# Side-chain replacements in a nanobody against a SpoIIAA-like protein

The surface covered by this nanobody was a largely helical patch on a SpoIIAA-like protein from Flavobacteriaceae. Two helical stretches presented aliphatic side chains, with polar and charged residues among them. All structures and binding effects here came from model predictions, and experiments might show otherwise.

Target sequence: MCVINKWESEGFIYEASGIVTTDEIIEATEAFYNVPEGFVPRYQIVNALKVEDIYYNPVELVNIAADDLAFSRKYPEMKIALIAKEGPVMDNMMKYLKISWAINNAWEFRVFSSLDAARDWLGLIPA

Starting nanobody sequence: QVQLQESGGGLVQAGGSLRLSCAASGTLDGILMRGWYRQAPGKEREFVATILVNGRIVYADSVKGRFTISRDNAKNTVYLQMNSLKPEDTAVYYCAVLKLGGTVDMYWGQGTQVTVSS

Modelled complex:
């Protein structure tokens, strides 16, 4: 339902809540691809802890993964933090990860259950 | 649950061509991508090319312009046309599918040897 995305000083954060549609995910992905002039992103955070459900088409996950792969040629050293509760949302993130690994995306992906753990992995949170 | 059979491998001189085939059988619903990977002696298995379920094609940089992946959906078969072969293309080539079931899983063929002599 509600999707918020914004650029931080070294990366991008996408925060969603409620029921999320594939169109909302595509819009956030397009915002991420629109990198500000002169900016070199180090990371993307996908915080889905408040997401209740995702209405998605598995073919569209494949399209997103393929678009991400093409984009990764510009920024090959990206770190992607995926954050969700155990359950259906986490399962969907794992599907995306398996697709991305199968098509040889070189980005470093990790899954977390908290924003703090993700930011610690990225070196963004004072320990 | 998915069976994959590669064919078409062999010995070829550098600059030559080979065409690999991969026929799929068994339970074929939920396929997200079909592709080719290879493993050279002493190396890890590496990505070569895929066709995604929506028809998009992805190639490894090392094979772009030389290899072409295609499919025949009526025969449940994927092909890899390999042109301008180099000794560094020598490897066992594996057909693979990524399939959506309860989870997303990769299924592999037995492999077919490609040897490129200089």
């Amino acid at each position: 339902m509600c999707v918020i995305n914004k650029w931080e000083s070294e990366g991008f954060i996408y925060e969603a809540s409620g029921i999320v549609t594939t169109d909302e995910i595509i819009e956030a992905t397009e915002a991420f691809y629109n990198v500000p002039e002169g900016f070199v992103p180090r990371y993307q955070i996908v915080n889905a802890l408040k997401v209740e459900d995702i209405y998605y088409n598995p073919v569209e996950l494949v399209n997103i993964a393929a678009d991400d792969l093409a984009f990764s040629r510009k920024y090959p050293e990206m770190k992607i933090a995926l954050i969700a509760k155990e359950g259906p949302v986490m399962d969907n993130m794992m599907k995306y990860l398996k697709i991305s690994w199968a098509i040889n995306n070189a980005w470093e992906f990790r899954v977390f259950s908290s924003l703090d753990a993700a930011r610690d992995w990225l070196g963004l949170i004072p320990a | 649950q998915v069976q994959l059979q590669e064919s078409g491998g062999g010995l070829v001189q550098a600059g030559g061509s080979l065409r690999l085939s991969c026929a799929a059988s068994g339970t074929l619903d939920g396929i997200l991508m079909r592709g080719w990977y290879r493993q050279a002696p002493g190396k890890e298995r590496e990505f070569v090319a895929t066709i995604l379920v929506n028809g998009r094609i992805v190639y490894a940089d090392s094979v772009k312009g030389r290899f072409t992946i295609s499919r025949d959906n009526a025969k449940n078969t994927v092909y890899l046309q390999m042109n301008s072969l180099k000794p560094e293309d020598t490897a066992v080539y594996y057909c693979a599918v990524l399939k959506l079931g309860g989870t997303v899983d990769m299924y592999w063929g037995q492999g077919t040897q490609v040897t490129v002599s200089s």

Residues are numbered sequentially along each chain, not by an antibody scheme, and every replacement was in the binder.

In the starting model, the binder's CDR2 lay along the target helix bearing V59, V62, N63 and A66, while CDR3 met the other stretch, at target K95, K98, I99 and A102. Binder L32 in CDR1 spanned the two, touching target V62 and I99. From the framework, binder F47 rested on target I103 and N104, and binder Y37 hydrogen-bonded to the backbone of target A102.

## M33D/V104Y

M33D/V104Y was predicted to be strongly deleterious relative to the starting design. Binder M33 in CDR1 had packed against target A102 and I103. Binder V104 in CDR3 had leaned on target K95 and K98, with a backbone hydrogen bond to the latter.

The mutant could not be placed reliably, so its contacts were unknown. A carboxylate against nonpolar residues is generally costly, and tyrosine needs more room than valine, so either replacement could have been responsible.

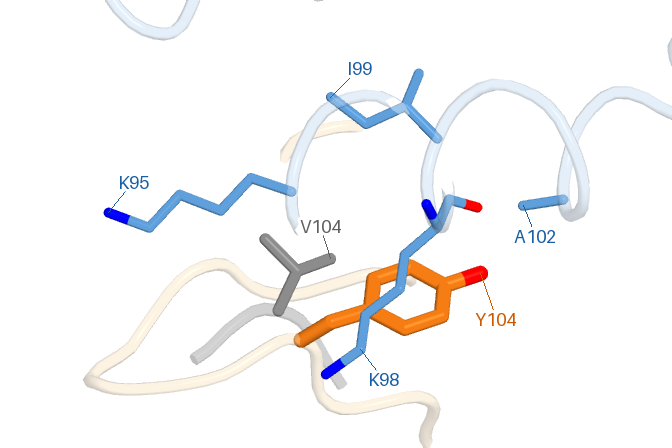
V104Y is overlaid on the earlier pose near target K95, K98, I99 and A102, with the old side chain gray, the new one orange and target residues blue. Dashes in these pictures mark polar contacts in a single prediction; the text goes by what most predictions agree on, which may be fewer bonds.

## L52F/M106L

With L52F/M106L, predicted affinity decreased sharply, and the starting design was kept. Binder L52 in CDR2 had contacted target V62, and binder M106 in CDR3 had contacted target A102.

Again no trustworthy pose emerged. Both replacements preserved hydrophobicity, which suggested a problem of shape, perhaps the wider ring at 52 or the branched chain at 106.

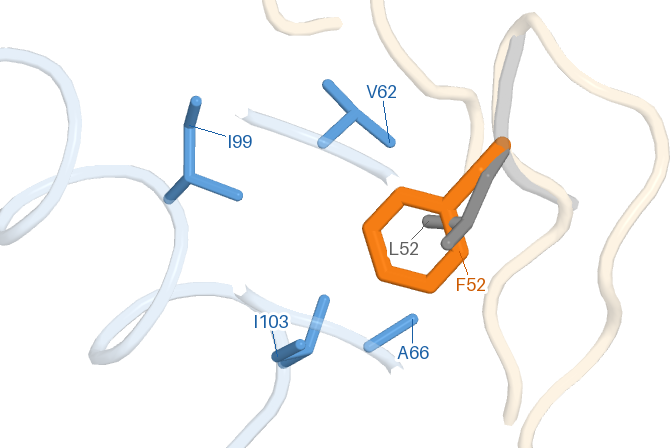
L52F is superimposed on the earlier pose, with target V62, A66, I99 and I103.

## D105N

D105N was predicted to be neutral and was not carried forward. Binder D105 in CDR3 had only grazed target K98, and the asparagine found no lasting partner.

Elsewhere, binder R56 gained a hydrogen bond to the backbone of target N63 and binder T103 gained one to target K98, while binder V58 left target L69. The charge at 105 apparently mattered little in this setting.

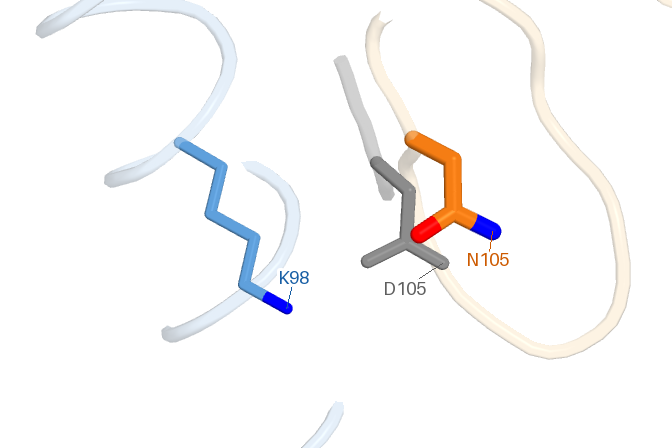
D105N is shown beside target K98.

## L100D/G102P/V104D

The CDR3 mutant L100D/G102P/V104D came out ahead in the prediction and became the best design so far. Binder L100 had packed on target P58 and K95, and the aspartate stayed against P58 while forming a salt bridge with K95. Binder D104 gave up the valine's contacts with target K95 and K98, and binder P102 lost the glycine's faint touch on K95.

Binder R56 also gained a hydrogen bond to target N63, whereas packing was lost between binder L32 and target I99 and between binder M106 and target A102. Acidic groups may have suited the nearby lysines, and proline may have stiffened the loop, but no single replacement could be credited.

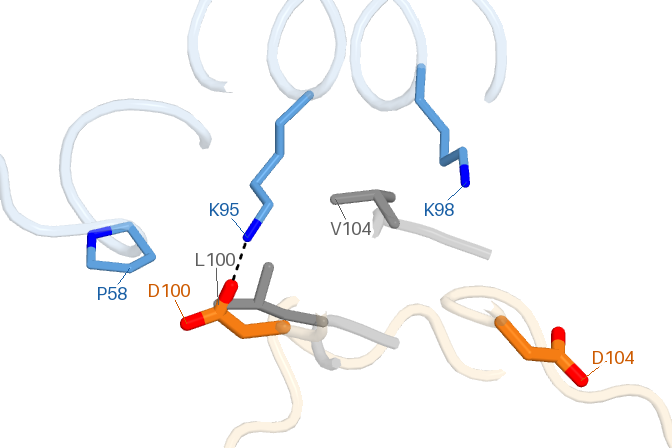
L100D and V104D are shown with target P58, K95 and K98.

## M106F

M106F left predicted affinity essentially unchanged and was set aside. Binder M106 by now only brushed target A102, whereas the phenylalanine packed against both A102 and K98 of the target. The position could evidently hold a ring, but the added contact brought no clear advantage.

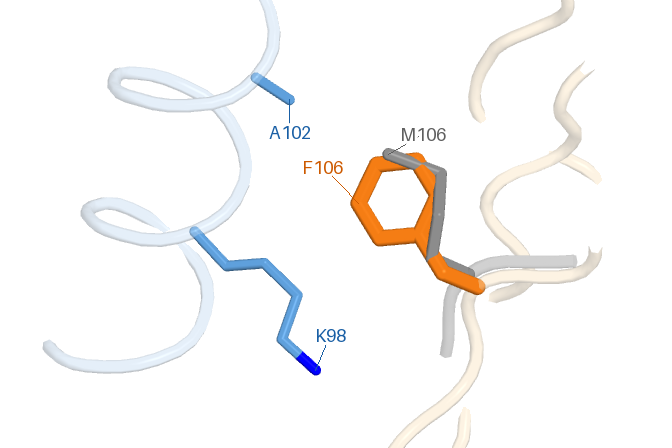
M106F is shown with target K98 and A102.

## T103I

T103I was predicted to be neutral, so threonine stayed. Binder T103 in CDR3 had been at the fringe of target K98, and isoleucine made no persistent contact. Binder V53 picked up packing on target V62, while binder R56 lost its hydrogen bond to target N63. A more hydrophobic side chain probably offered little where it had nothing to lie against.

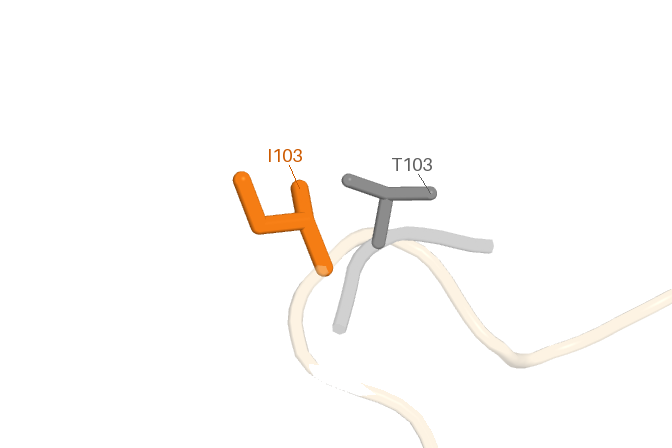
T103I is shown with no target residue near enough to be drawn.

## D100F

D100F was predicted to improve binding, and this mutant became the best design so far. The phenylalanine gave up the aspartate's contact with target P58 and its salt bridge with target K95, and packed instead across target K95, K98 and I99.

In addition, binder V53 gained contact with target V62, binder M33 left target I103, and binder R56 exchanged its hydrogen bond to target N63 for one to the backbone of target A66.

This single replacement made the comparison direct. A lysine carries a long hydrocarbon stem beneath its charge, and two such stems beside an isoleucine can form a nonpolar patch. Covering that patch was plausibly worth more than an exposed ion pair.

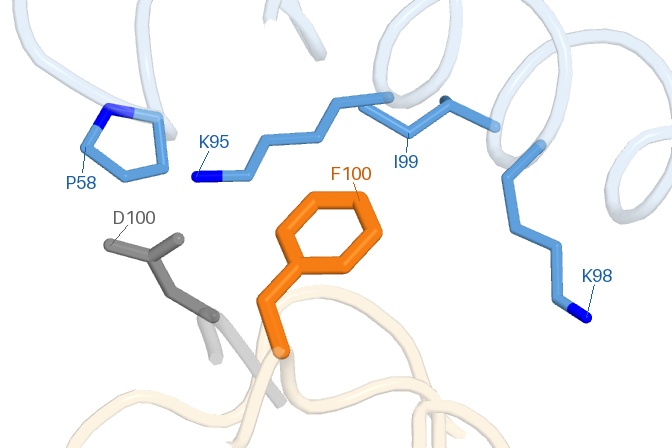
D100F is shown among target P58, K95, K98 and I99.

## R56L/D105G

R56L/D105G fell far behind the best design so far in the prediction. Binder R56 in CDR2 had packed on target A66, hydrogen-bonded to its backbone and formed a salt bridge with target D67. Leucine retained only the packing. Binder D105 had come to rest against target K98, a contact that glycine did not keep.

The framework also loosened, as binder Y37 lost its hydrogen bond to target A102 and binder F47 left target N104. The cause could have been lost polar interactions at 56, a more flexible CDR3, or both.

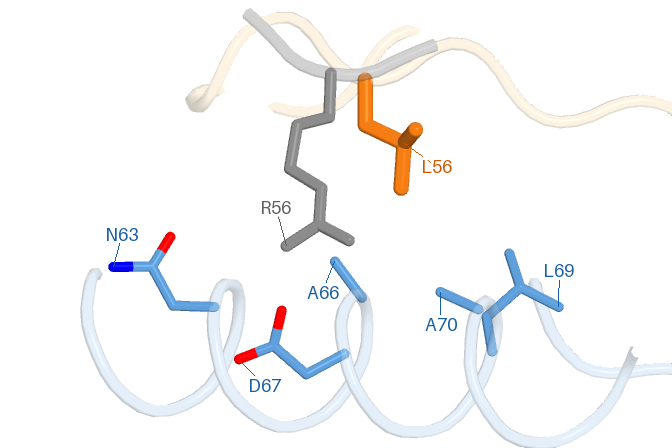
R56L is shown with target N63, A66, D67, L69 and A70.

## L32D

L32D on its own was predicted to impair binding severely and was discarded. Binder L32 had packed against target P58 and V62, but the aspartate scarcely reached V62. Binder V53 came off target V62, binder V58 came off target L69, and binder R56 lost its backbone hydrogen bond to target A66. Binder M33 did regain target I103.

Proline and valine offer nothing to compensate a carboxylate for shedding water, so this site probably needed a nonpolar partner.

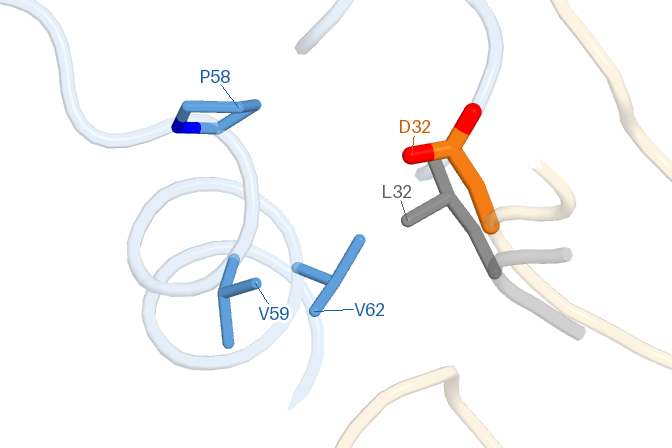
L32D is shown facing target P58, V59 and V62.

## N54I/R56K

Predicted affinity increased with the CDR2 pair N54I/R56K, which gave a new best design so far. Binder N54 had hydrogen-bonded to target N63, whereas isoleucine packed against target V62 and N63. Binder K56 only skimmed target A66 and A70, without the arginine's hydrogen bond or its salt bridge to target D67. In the framework, binder W108 gained contact with target W101.

Wider hydrophobic coverage of target V62 was a reasonable explanation, although the replacements were not separated. The salt bridge, at least, was dispensable in this combination.

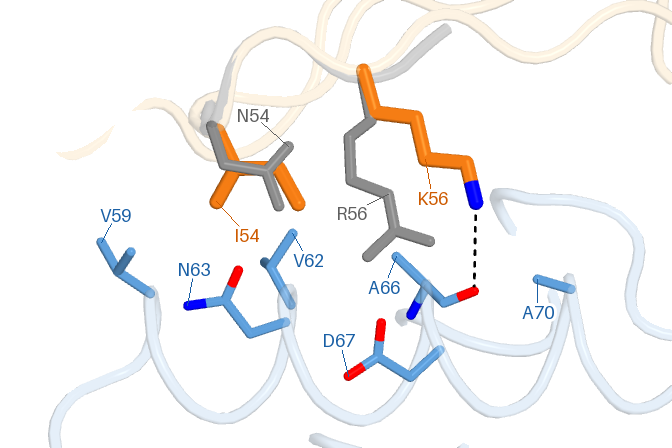
N54I and R56K are shown along target V59, V62, N63, A66, D67 and A70.

## D29F/K56R/F100D

D29F/K56R/F100D was predicted to be highly deleterious and was dropped. Binder position 29 in CDR1 had no stable target contact with either side chain. Binder R56 recovered its packing on target A66 and salt bridge to target D67. Binder D100 returned to target P58 and paired with target K95, in place of the ring's broad packing.

Binder D105 lost target K98, and binder W108 lost target W101. The restored salt bridges did not rescue the mutant, in keeping with the earlier preference for F100, though the other replacements may have contributed.

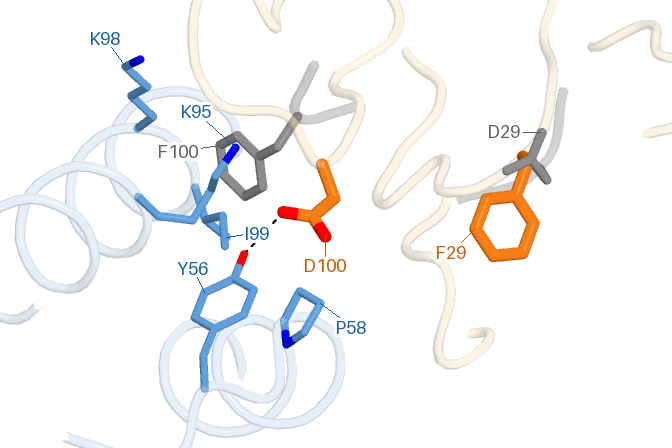
F100D and D29F are shown with target Y56, P58, K95, K98 and I99.

## I54S/F100D

I54S/F100D came out behind the best design so far in the prediction. Serine at binder position 54 traded packing on target V62 and N63 for a hydrogen bond to N63, and binder D100 offered only the salt bridge to target K95. Binder V58 and W108 lost their contacts with target L69 and W101, respectively. Both replacements exchanged nonpolar packing for a polar interaction, which appeared to be a poor trade here.

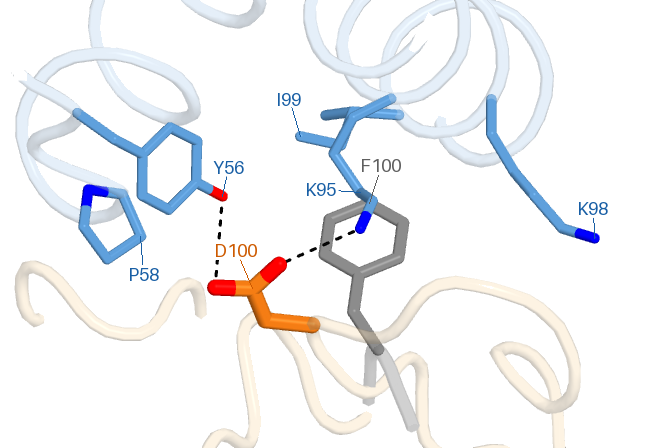
F100D is shown near target Y56, P58, K95, K98 and I99.

## T50I/F100D

For T50I/F100D, predicted affinity decreased steeply, and neither replacement was kept. Binder T50 in CDR2 had hardly touched target I103. Isoleucine packed against it, but binder F47 lost that same partner, so one side chain may simply have displaced another.

Binder D100 again sat by target P58 and paired with target K95. Binder L32 gained target I99, while binder D105 and W108 left target K98 and W101. Removal of the ring probably accounted for part of the decline.

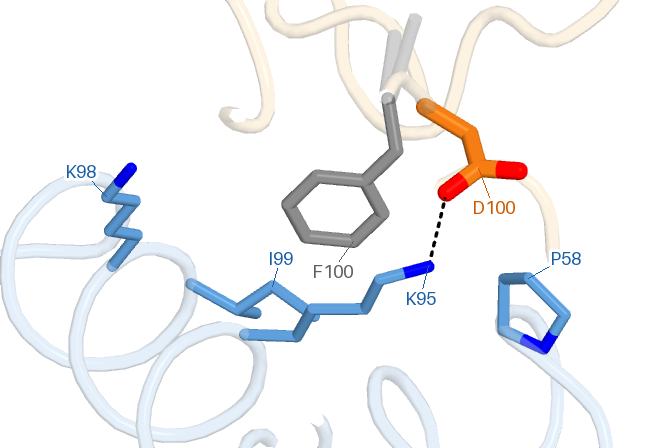
F100D is shown alongside target P58, K95, K98 and I99.

## L32I/F100L

L32I/F100L was predicted to impair binding substantially against the best design so far. Binder I32 kept target V62 but touched target I99 instead of P58. Binder L100 packed on target K95 and I99 without reaching K98, as the phenylalanine had. Binder V53 lost target V59, and binder W108 lost target W101.

Hydrophobicity alone seemed insufficient. Isoleucine branches closer to the backbone than leucine, and leucine covers less surface than phenylalanine, so either could have spoiled the fit.

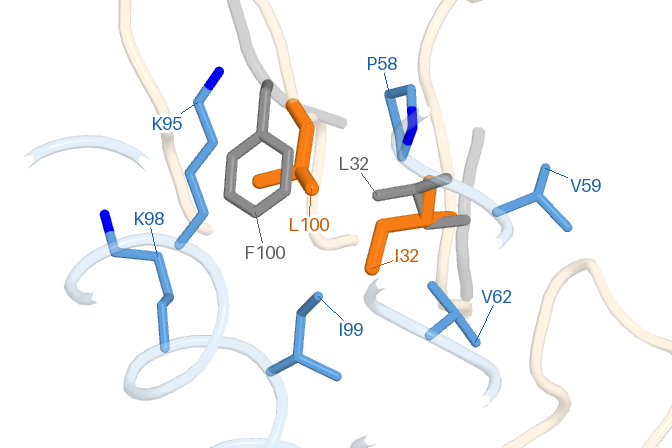
L32I and F100L are shown with target P58, V59, V62, K95, K98 and I99.

## V53E/F100L/D105E

V53E/F100L/D105E came out far behind in the prediction and was not adopted. Binder V53 in CDR2 had packed on target V59 and V62, binder F100 on target K95, K98 and I99, and binder D105 on target K98.

The mutant's pose was too uncertain to assign contacts. A glutamate facing two valines was a plausible liability, but its effect could not be separated from those of the CDR3 replacements.

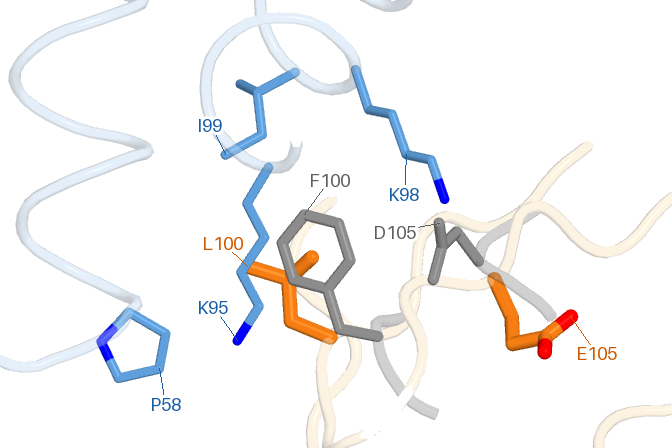
F100L and D105E are shown with target P58, K95, K98 and I99.

## The final design and the target's preferences

The best design overall was the one reached with N54I/R56K, which differed from the start by N54I/R56K/L100F/G102P/V104D. Its predicted binding was far better than the starting design's, with moderate confidence in the modelled interface.

Final nanobody sequence: QVQLQESGGGLVQAGGSLRLSCAASGTLDGILMRGWYRQAPGKEREFVATILVIGKIVYADSVKGRFTISRDNAKNTVYLQMNSLKPEDTAVYYCAVLKFGPTDDMYWGQGTQVTVSS

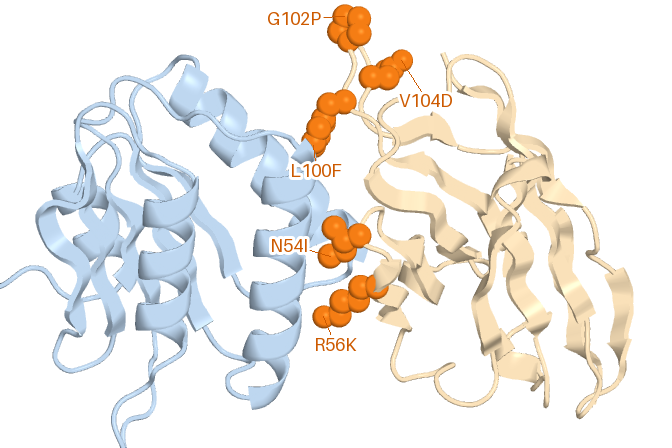
The final complex is shown with the target pale blue, the binder pale orange and side chains that differ from the start as orange spheres.

The predictions favored well-fitted nonpolar side chains on both helical stretches. Around target V62, these were binder L32, L52, V53 and I54, with binder V58 reaching target L69. Over target K95, K98 and I99, they favored an aromatic ring at binder position 100, with binder L98 also on I99. Binder M33, Y37 and F47 met target A102 to N104, and binder D105, M106 and W108 covered target K98 and W101.

Isolated replacements at binder positions 103, 105 and 106 made little predicted difference, and salt bridges to target D67 and K95 were not required. The clearest things to avoid were an aspartate at binder position 32 and giving up the ring at 100. Acids at binder positions 33 and 53, extra bulk at 50 and 52, leucine at 56 and serine at 54 were also suspect, although each appeared only alongside other replacements.